A tryptophan sits on a loop of our target, a glutaredoxin family protein from a Gammaproteobacteria bacterium, offering a broad aromatic face to a would-be partner. The partner we will be editing is a nanobody.

Here is the target: MASFWFSSLNKLILLTGKDCPLCDKAKSLFAEIDIGQLKLEELDIYSKRLYLDKYWDKIPVVLLQEKELCWPFESKDILEILDRNIKEI

And here is the starting nanobody: QVQLVESGGGSVQAGGSLRLSCAASGYTYSIAFMAWFRQAPGKGDERVAVIFIRSGSTNYADSVKGRFTISQDNAKNTVYLQMNSLKPEDTALYYCASGGPPHSEYRSINWGQGTQVTVSS

Folding the sequences together gives this model.
Amino acid sequence: MASFWFSSLNKLILLTGKDCPLCDKAKSLFAEIDIGQLKLEELDIYSKRLYLDKYWDKIPVVLLQEKELCWPFESKDILEILDRNIKEI
Amino acid sequence: QVQLVESGGGSVQAGGSLRLSCAASGYTYSIAFMAWFRQAPGKGDERVAVIFIRSGSTNYADSVKGRFTISQDNAKNTVYLQMNSLKPEDTALYYCASGGPPHSEYRSINWGQGTQVTVSS
Repeated sequence: MASFWFSSLNKLILLTGKDCPLCDKAKSLFAEIDIGQLKLEELDIYSKRLYLDKYWDKIPVVLLQEKELCWPFESKDILEILDRNIKEI
Repeated sequence: QVQLVESGGGSVQAGGSLRLSCAASGYTYSIAFMAWFRQAPGKGDERVAVIFIRSGSTNYADSVKGRFTISQDNAKNTVYLQMNSLKPEDTALYYCASGGPPHSEYRSINWGQGTQVTVSS
């Protein structure tokens, strides 16, 4: 259960949902940056009760390891969590 | 004060049909979505269907596509789940959820208590 909410070492997760203009903006931020060897995975929060209960009012959300980056954020904020994750290994 | 009340559950033979209703009351904000979930004994929750109220967009679990249809009656703040070609594996407690738009003043998901659907072979 807990590991489902945390990304693997190789995954960046973007929590999204339908009819979410902010989620579309978050996706375009990822088009501006190089995430290296990580894989961006989009998860639909409406697909699971656990996602919906925790994140319904927070999407878009970026998850990496145990870190959460909640809207609002910019490309620089995404890059910062990527840098911090690499340095902390 | 938001309340969701499901109805329309019952027992039916395989191949039969049922229509579930989820009536919403007590809202002080616009509903953004309504969804049906189900829980069978010993299994996790499964999202069955969701409708986004303003756009009318829908999404379904693969296991129910082509058999179940979610629809809305905005005049009554009610959504329906039409369930056709029912199978024993559709047996579950069916319950609904609703909420306002993300980043709105009202930041909670509302859950109903559910209505039992039992499909015998």

Numbering runs sequentially along each chain, with no antibody scheme. Every structure and every effect of a sequence change comes from computational prediction, and none has been measured.

Our tryptophan is the target's Trp56, followed in its loop by Asp57, Lys58 and Ile59. Just before it come the helical residues Tyr46, Ser47, Arg49, Leu52 and Asp53, and another loop supplies Lys18 and Asp19. The binder's CDR3 lies along the tryptophan's loop, CDR2 meets Lys18 and Asp19, and Phe33 of CDR1 rests against Tyr46 and Leu52. Its framework also takes part, notably around the target's Arg49.

We compare each design with the current lead, which for now is the starting nanobody.

## Design 1: G100H

We begin in the binder's CDR3, where Gly100 grazes the target's Trp56. G100H is likely a setback.

His100 makes a backbone hydrogen bond to Trp56, but the binder loses its hydrogen bonds to Lys18 and Asp19, along with its contact with the target's Trp71. Fitting a side chain here may shift the whole nanobody.

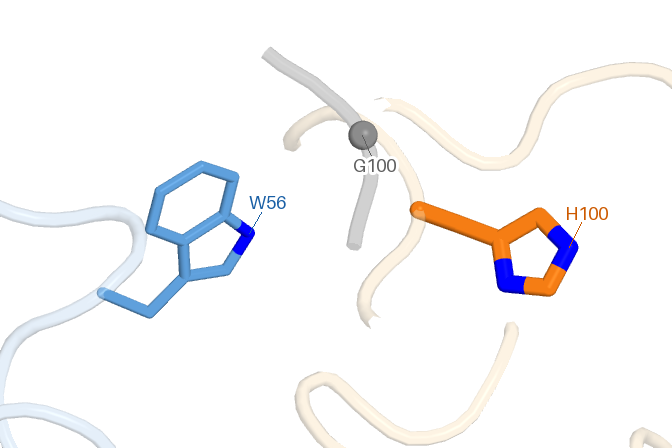
G100H beside Trp56, with the old side chain gray, the new one orange and target residues blue, as in every close-up. Only one of the repeated predictions is pictured each time, with dashes for its possible hydrogen bonds; the discussion ignores those that don't recur across predictions.

## Design 2: Y29D + G100S

The binder's Tyr29, in CDR1, has no lasting contact with the target, while Gly100 skims Trp56. If Y29D + G100S is introduced, the predicted verdict for binding is impairment.

No reliable arrangement of the complex emerges. Even serine may be too much at position 100, although losing Tyr29 could equally disturb CDR1.

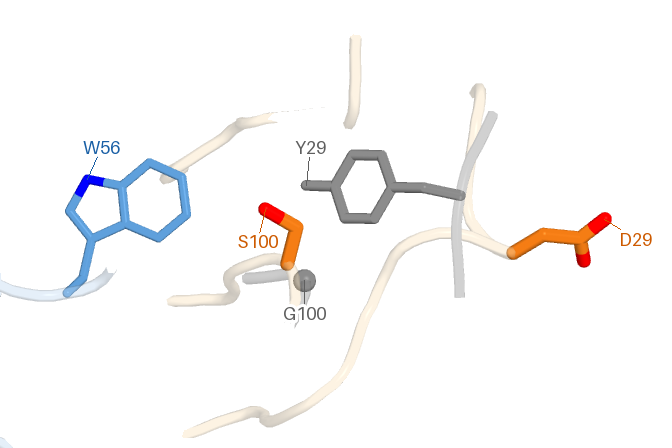
Y29D + G100S, with the target's Trp56.

## Design 3: S108F

Further along CDR3, Ser108 also brushes Trp56. With S108F in place, binding is predicted to be weaker than for the current lead.

You might imagine the rings stacking, but the binder cannot be placed with confidence. Perhaps this part of the loop has no room for a phenyl group.

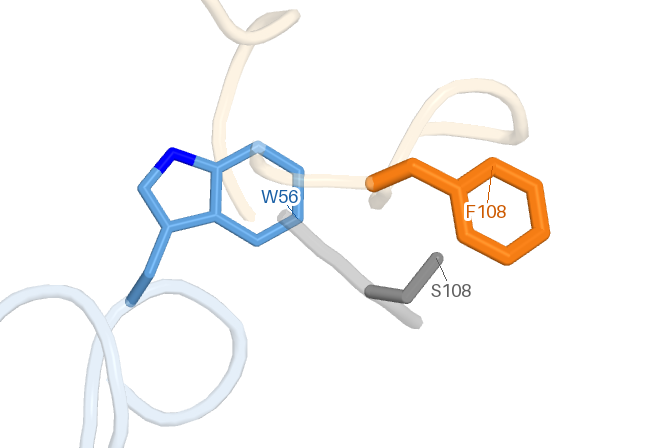
S108F near the target's Trp56.

## Design 4: G99P + G100H

These neighboring CDR3 glycines both touch Trp56 lightly. The G99P + G100H variant is expected to lose affinity.

Its position on the target is uncertain. G100H is already unfavorable alone, so we cannot judge the proline separately. Glycine allows backbone angles that other residues resist, and the loop may need them.

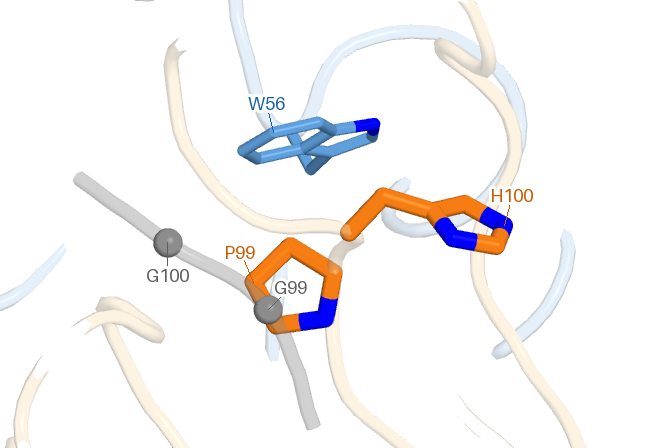
G99P + G100H alongside the target's Trp56.

## Design 5: F33L + F52Y

The binder's Phe33 lies against the target's Tyr46 and Leu52. Phe52, in CDR2, covers Lys18, Asp19 and Tyr46. Our comment on F33L + F52Y: it seems to hurt predicted binding badly.

We get no trustworthy binding geometry. Leucine gives up a flat ring, and tyrosine adds a hydroxyl that needs space and a partner. Either could spoil the fit around Tyr46.

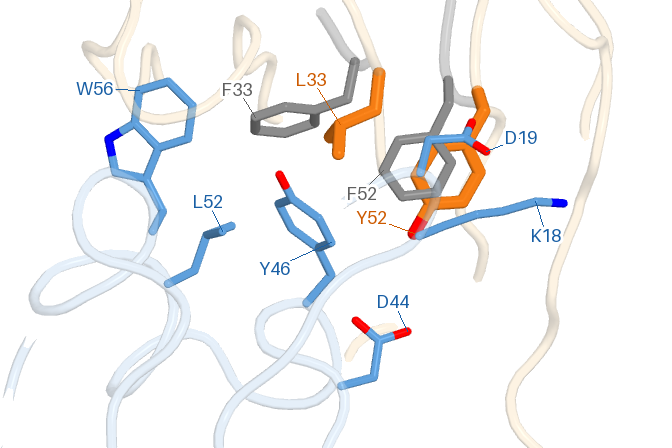
F33L + F52Y, with target residues including Lys18, Asp19, Tyr46 and Leu52.

## Design 6: P102G

Pro102, in CDR3, nestles against the target's Asp57 and Ile59. P102G is likely a major setback.

The complex no longer settles into a dependable arrangement. Proline offers both a nonpolar surface and a stiff backbone, and glycine removes both. That may also unsettle the binder's neighboring His103, which hydrogen-bonds to the backbone of Ile59.

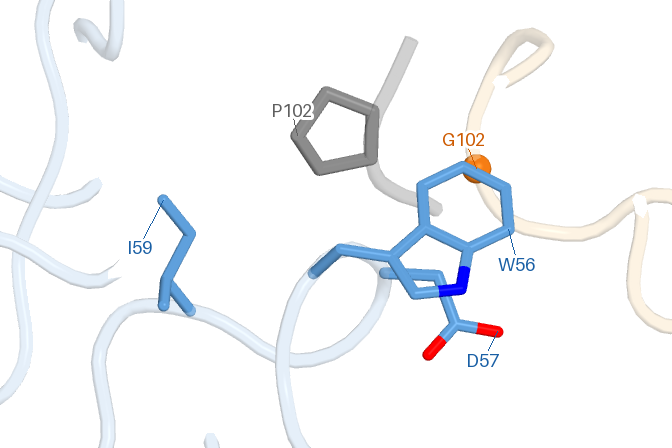
P102G near the target's Trp56, Asp57 and Ile59.

## Design 7: I109A

The binder's Ile109, late in CDR3, sits against the target's Leu52 and Trp56. If I109A is introduced, the computed verdict for binding is severe impairment.

Where the nanobody would sit becomes unclear. Alanine's methyl group is probably too small to cover this hydrophobic patch.

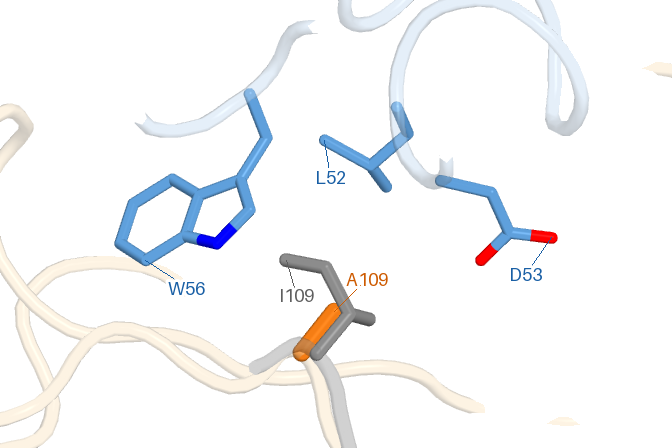
I109A facing the target's Leu52, Asp53 and Trp56.

## Design 8: F52Y + G99D

The binder's Phe52 spans Lys18, Asp19 and Tyr46, and its Gly99 just reaches Trp56. With F52Y + G99D in place, modelled binding is far weaker than for the current lead.

No convincing complex appears. F52Y has now featured in two steep declines, but an aspartate replacing a loop glycine is also a plausible cause.

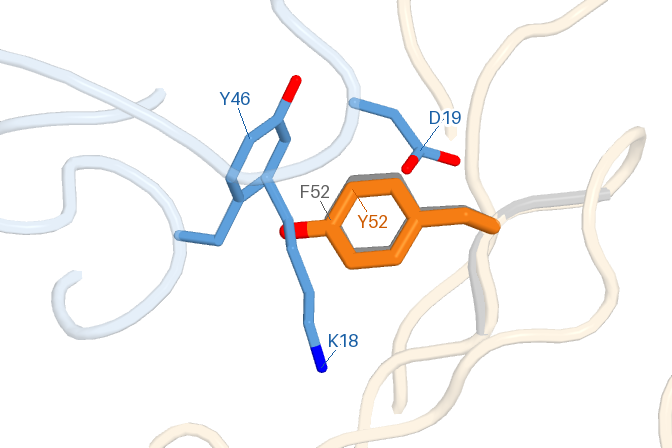
F52Y near the target's Lys18, Asp19 and Tyr46, with the variant laid onto the earlier design's pose.

## Design 9: G99N + R107I

In CDR3, Gly99 grazes Trp56, and Arg107 makes glancing contact with Trp56 and Asp57. The G99N + R107I variant is predicted to lose affinity.

Without a credible placement, we have no contacts to explain this. Every replacement of Gly99 has fared poorly, though always with a second edit.

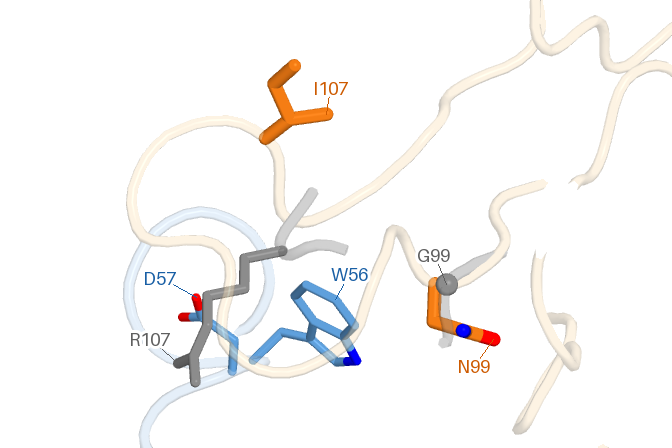
G99N + R107I near the target's Trp56 and Asp57, with the variant laid onto the earlier design's pose.

## Design 10: A32H + Y106V

Ala32, in CDR1, makes no consistent contact, and Tyr106, in CDR3, only brushes Trp56. Our comment on A32H + Y106V: it seems to help predicted binding.

His32 reaches the target's Asp19, while Val106 has no steady partner. The binder's His103 gains a hydrogen bond to the backbone of Lys58, though Ser57 in CDR2 lets go of Lys18. A polar ring beside an aspartate makes chemical sense, but either edit could be responsible. We carry both forward as the current lead.

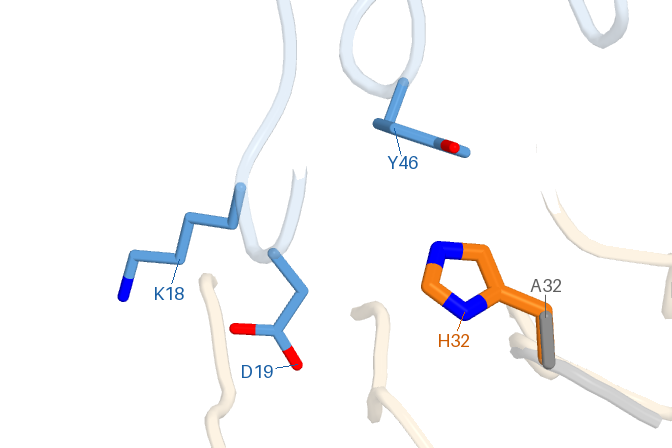
A32H with the target's Lys18, Asp19 and Tyr46.

## Design 11: T58S + R107G

Thr58, in CDR2, has a backbone hydrogen bond to the target's Lys18, and Arg107 now skims only Trp56. T58S + R107G is likely an improvement.

Ser58 gives up that bond and merely grazes Lys18, the binder's Ser57 returns to Lys18, and Gly107 still brushes Trp56. These contacts do not really explain the gain, though a glycine might let CDR3 settle more comfortably. Both edits join the current lead.

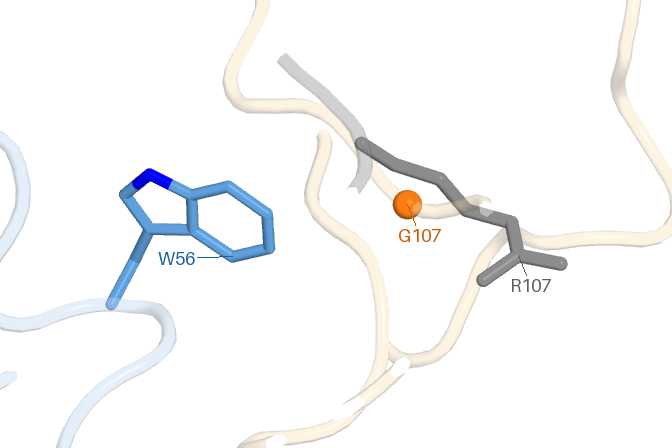
R107G beside the target's Trp56.

## Design 12: F52L + P102R

The binder's Phe52 still covers Lys18, Asp19 and Tyr46, and Pro102 leans on Ile59. If F52L + P102R is introduced, the expected verdict for binding is impairment.

The leucine keeps Lys18 and Asp19 but misses Tyr46. Arg102 contacts Trp56 and Ile59 and hydrogen-bonds to the backbone of Asp19, and the framework gains a salt bridge to the target's Asp44. Meanwhile, the binder's Ser55 loses its bond to Asp19, and His103 leaves the target's Leu22. The new contacts may not repay the loss of an aromatic ring and a rigid proline.

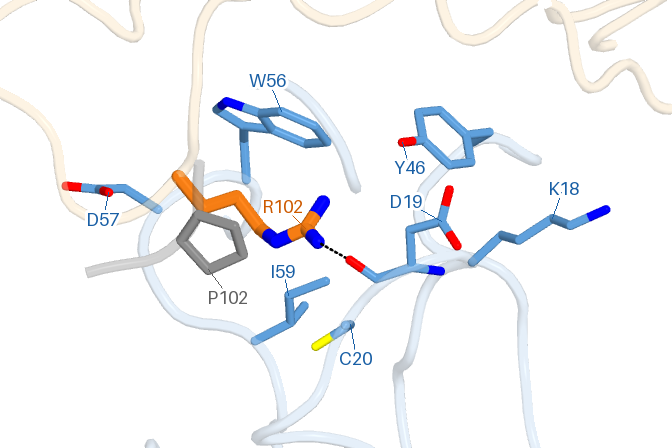
P102R among target residues including Asp19, Trp56 and Ile59.

## Design 13: F52Y + N59A

Both positions are in CDR2, where Phe52 meets Lys18, Asp19 and Tyr46, and Asn59 lightly touches Lys18. With F52Y + N59A in place, predicted binding is much weaker than for the current lead.

Tyr52 loses Asp19, and Ala59 has no lasting contact. His32 gains a bond to the backbone of Lys18, but His103 loses its bonds to the backbones of Asp57 and Lys58. F52Y has now done badly with three different companions, which suggests the hydroxyl is unwelcome, although we never see it alone.

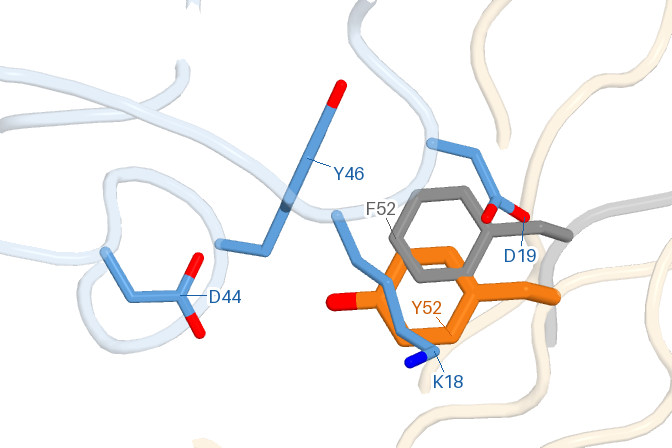
F52Y with the target's Lys18, Asp19, Asp44 and Tyr46.

## Design 14: I109Y

We return to the binder's Ile109, resting against Leu52 and Trp56. The I109Y variant is predicted to gain affinity.

Tyr109 keeps both contacts, adds the target's Asp53 and hydrogen-bonds to it. The framework's Trp111 gives up its own bond to Asp53 and its contact with Leu52, while His32 gains a bond to Tyr46. Tyrosine probably suits a hydrophobic patch with an acidic rim, since its ring can cover the patch while its hydroxyl serves the rim. This single edit gives us a new current lead.

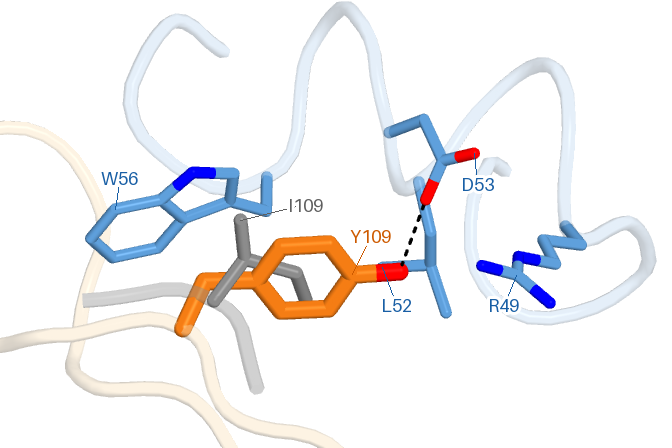
I109Y with the target's Arg49, Leu52, Asp53 and Trp56.

## Design 15: S55D + Y109I

Ser55, in CDR2, hydrogen-bonds to Asp19, and Tyr109 engages Leu52, Asp53 and Trp56. Our comment on S55D + Y109I: it seems to hurt predicted binding.

Asp55 forms a salt bridge with Lys18 in place of the bond to Asp19, and Ile109 holds only Trp56. CDR3 picks up other contacts with Trp56, but His103 loses Trp71 and its bond to Lys58. Undoing the tyrosine could account for the decline, so the salt bridge's value remains open.

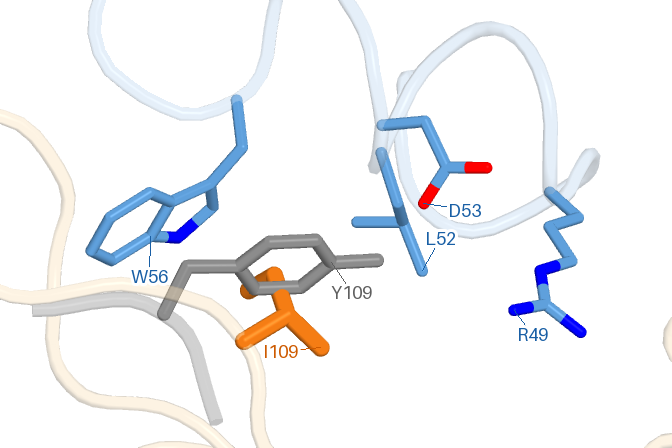
Y109I with the target's Arg49, Leu52, Asp53 and Trp56.

## Design 16: S55P + Y109V

Again we start with Ser55 bonded to Asp19 and Tyr109 bonded to Asp53. S55P + Y109V is likely a large setback.

Pro55 only skims Asp19, and Val109 reaches Leu52 and Trp56 but not Asp53. Despite some gains elsewhere, the binder's His32 and Arg47 lose their bonds to Tyr46, and its Asp45 loses a salt bridge with Arg49. Neither new side chain can donate a hydrogen bond, so both edits may contribute.

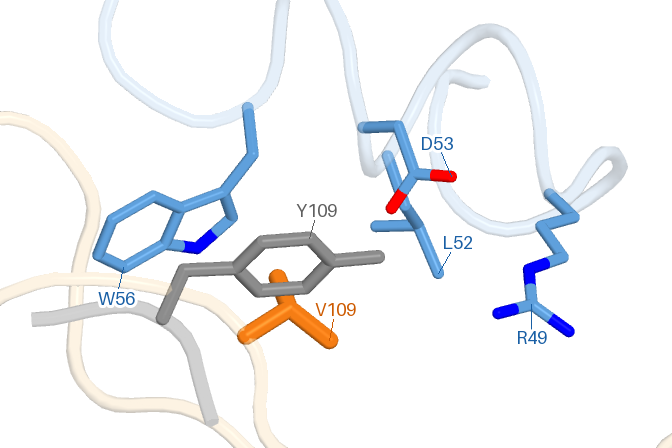
Y109V facing the target's Arg49, Leu52, Asp53 and Trp56.

## Design 17: H32Y + Y109I

The binder's His32 touches Asp19 and bonds to Tyr46, while Tyr109 spans Leu52, Asp53 and Trp56. If H32Y + Y109I is introduced, the predicted verdict for binding is heavy impairment.

Tyr32 trades histidine's contacts for a bond to the backbone of Lys18. Ile109 keeps Leu52 and Trp56, and Trp111 resumes bonding to Asp53. The reversion probably costs something, and tyrosine may be too long for position 32, but we cannot divide the loss between them.

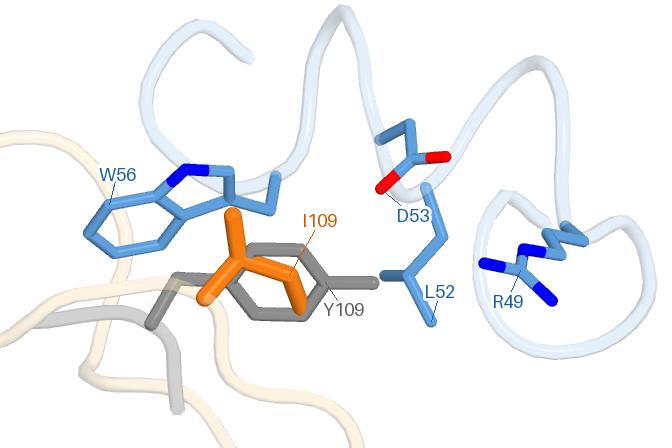
Y109I near the target's Arg49, Leu52, Asp53 and Trp56.

## What this target wants

Our best overall is design 14, carrying A32H + T58S + Y106V + R107G + I109Y. It is predicted to bind far better than the starting nanobody, and its interface is modelled with confidence.

Here is its sequence: QVQLVESGGGSVQAGGSLRLSCAASGYTYSIHFMAWFRQAPGKGDERVAVIFIRSGSSNYADSVKGRFTISQDNAKNTVYLQMNSLKPEDTALYYCASGGPPHSEVGSYNWGQGTQVTVSS

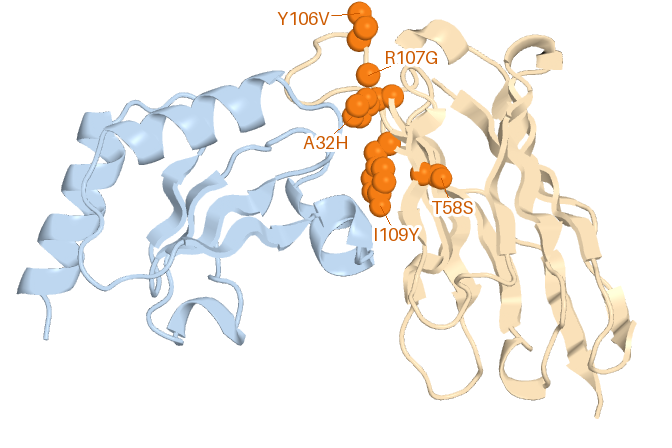
The whole final complex, target pale blue and binder pale orange, with side chains that differ from the start as orange spheres.

The predictions favor tyrosine at binder position 109, covering the target's Leu52 and Trp56 while bonding to Asp53. They favor proline at 102 against Ile59, next to a His103 that bonds along the backbone from Asp57 to Ile59 and touches Leu22 and Trp71.

Around the target's Lys18, Asp19 and Tyr46, the favored designs keep phenylalanines at 33 and 52, a compact polar histidine at 32 and a hydrogen-bonding serine at 55, although all of that evidence comes from paired edits. The framework, never edited here, surrounds Arg49 with Phe37, Asp45, Tyr95 and Trp111.

The predictions argue against shrinking 109, loosening 102, putting a bulky ring at 108 and, less conclusively, adding a hydroxyl at 52 or replacing the glycines at 99 and 100. Near Trp56, they favor one well-placed aromatic side chain, with small residues at the positions that only brush it.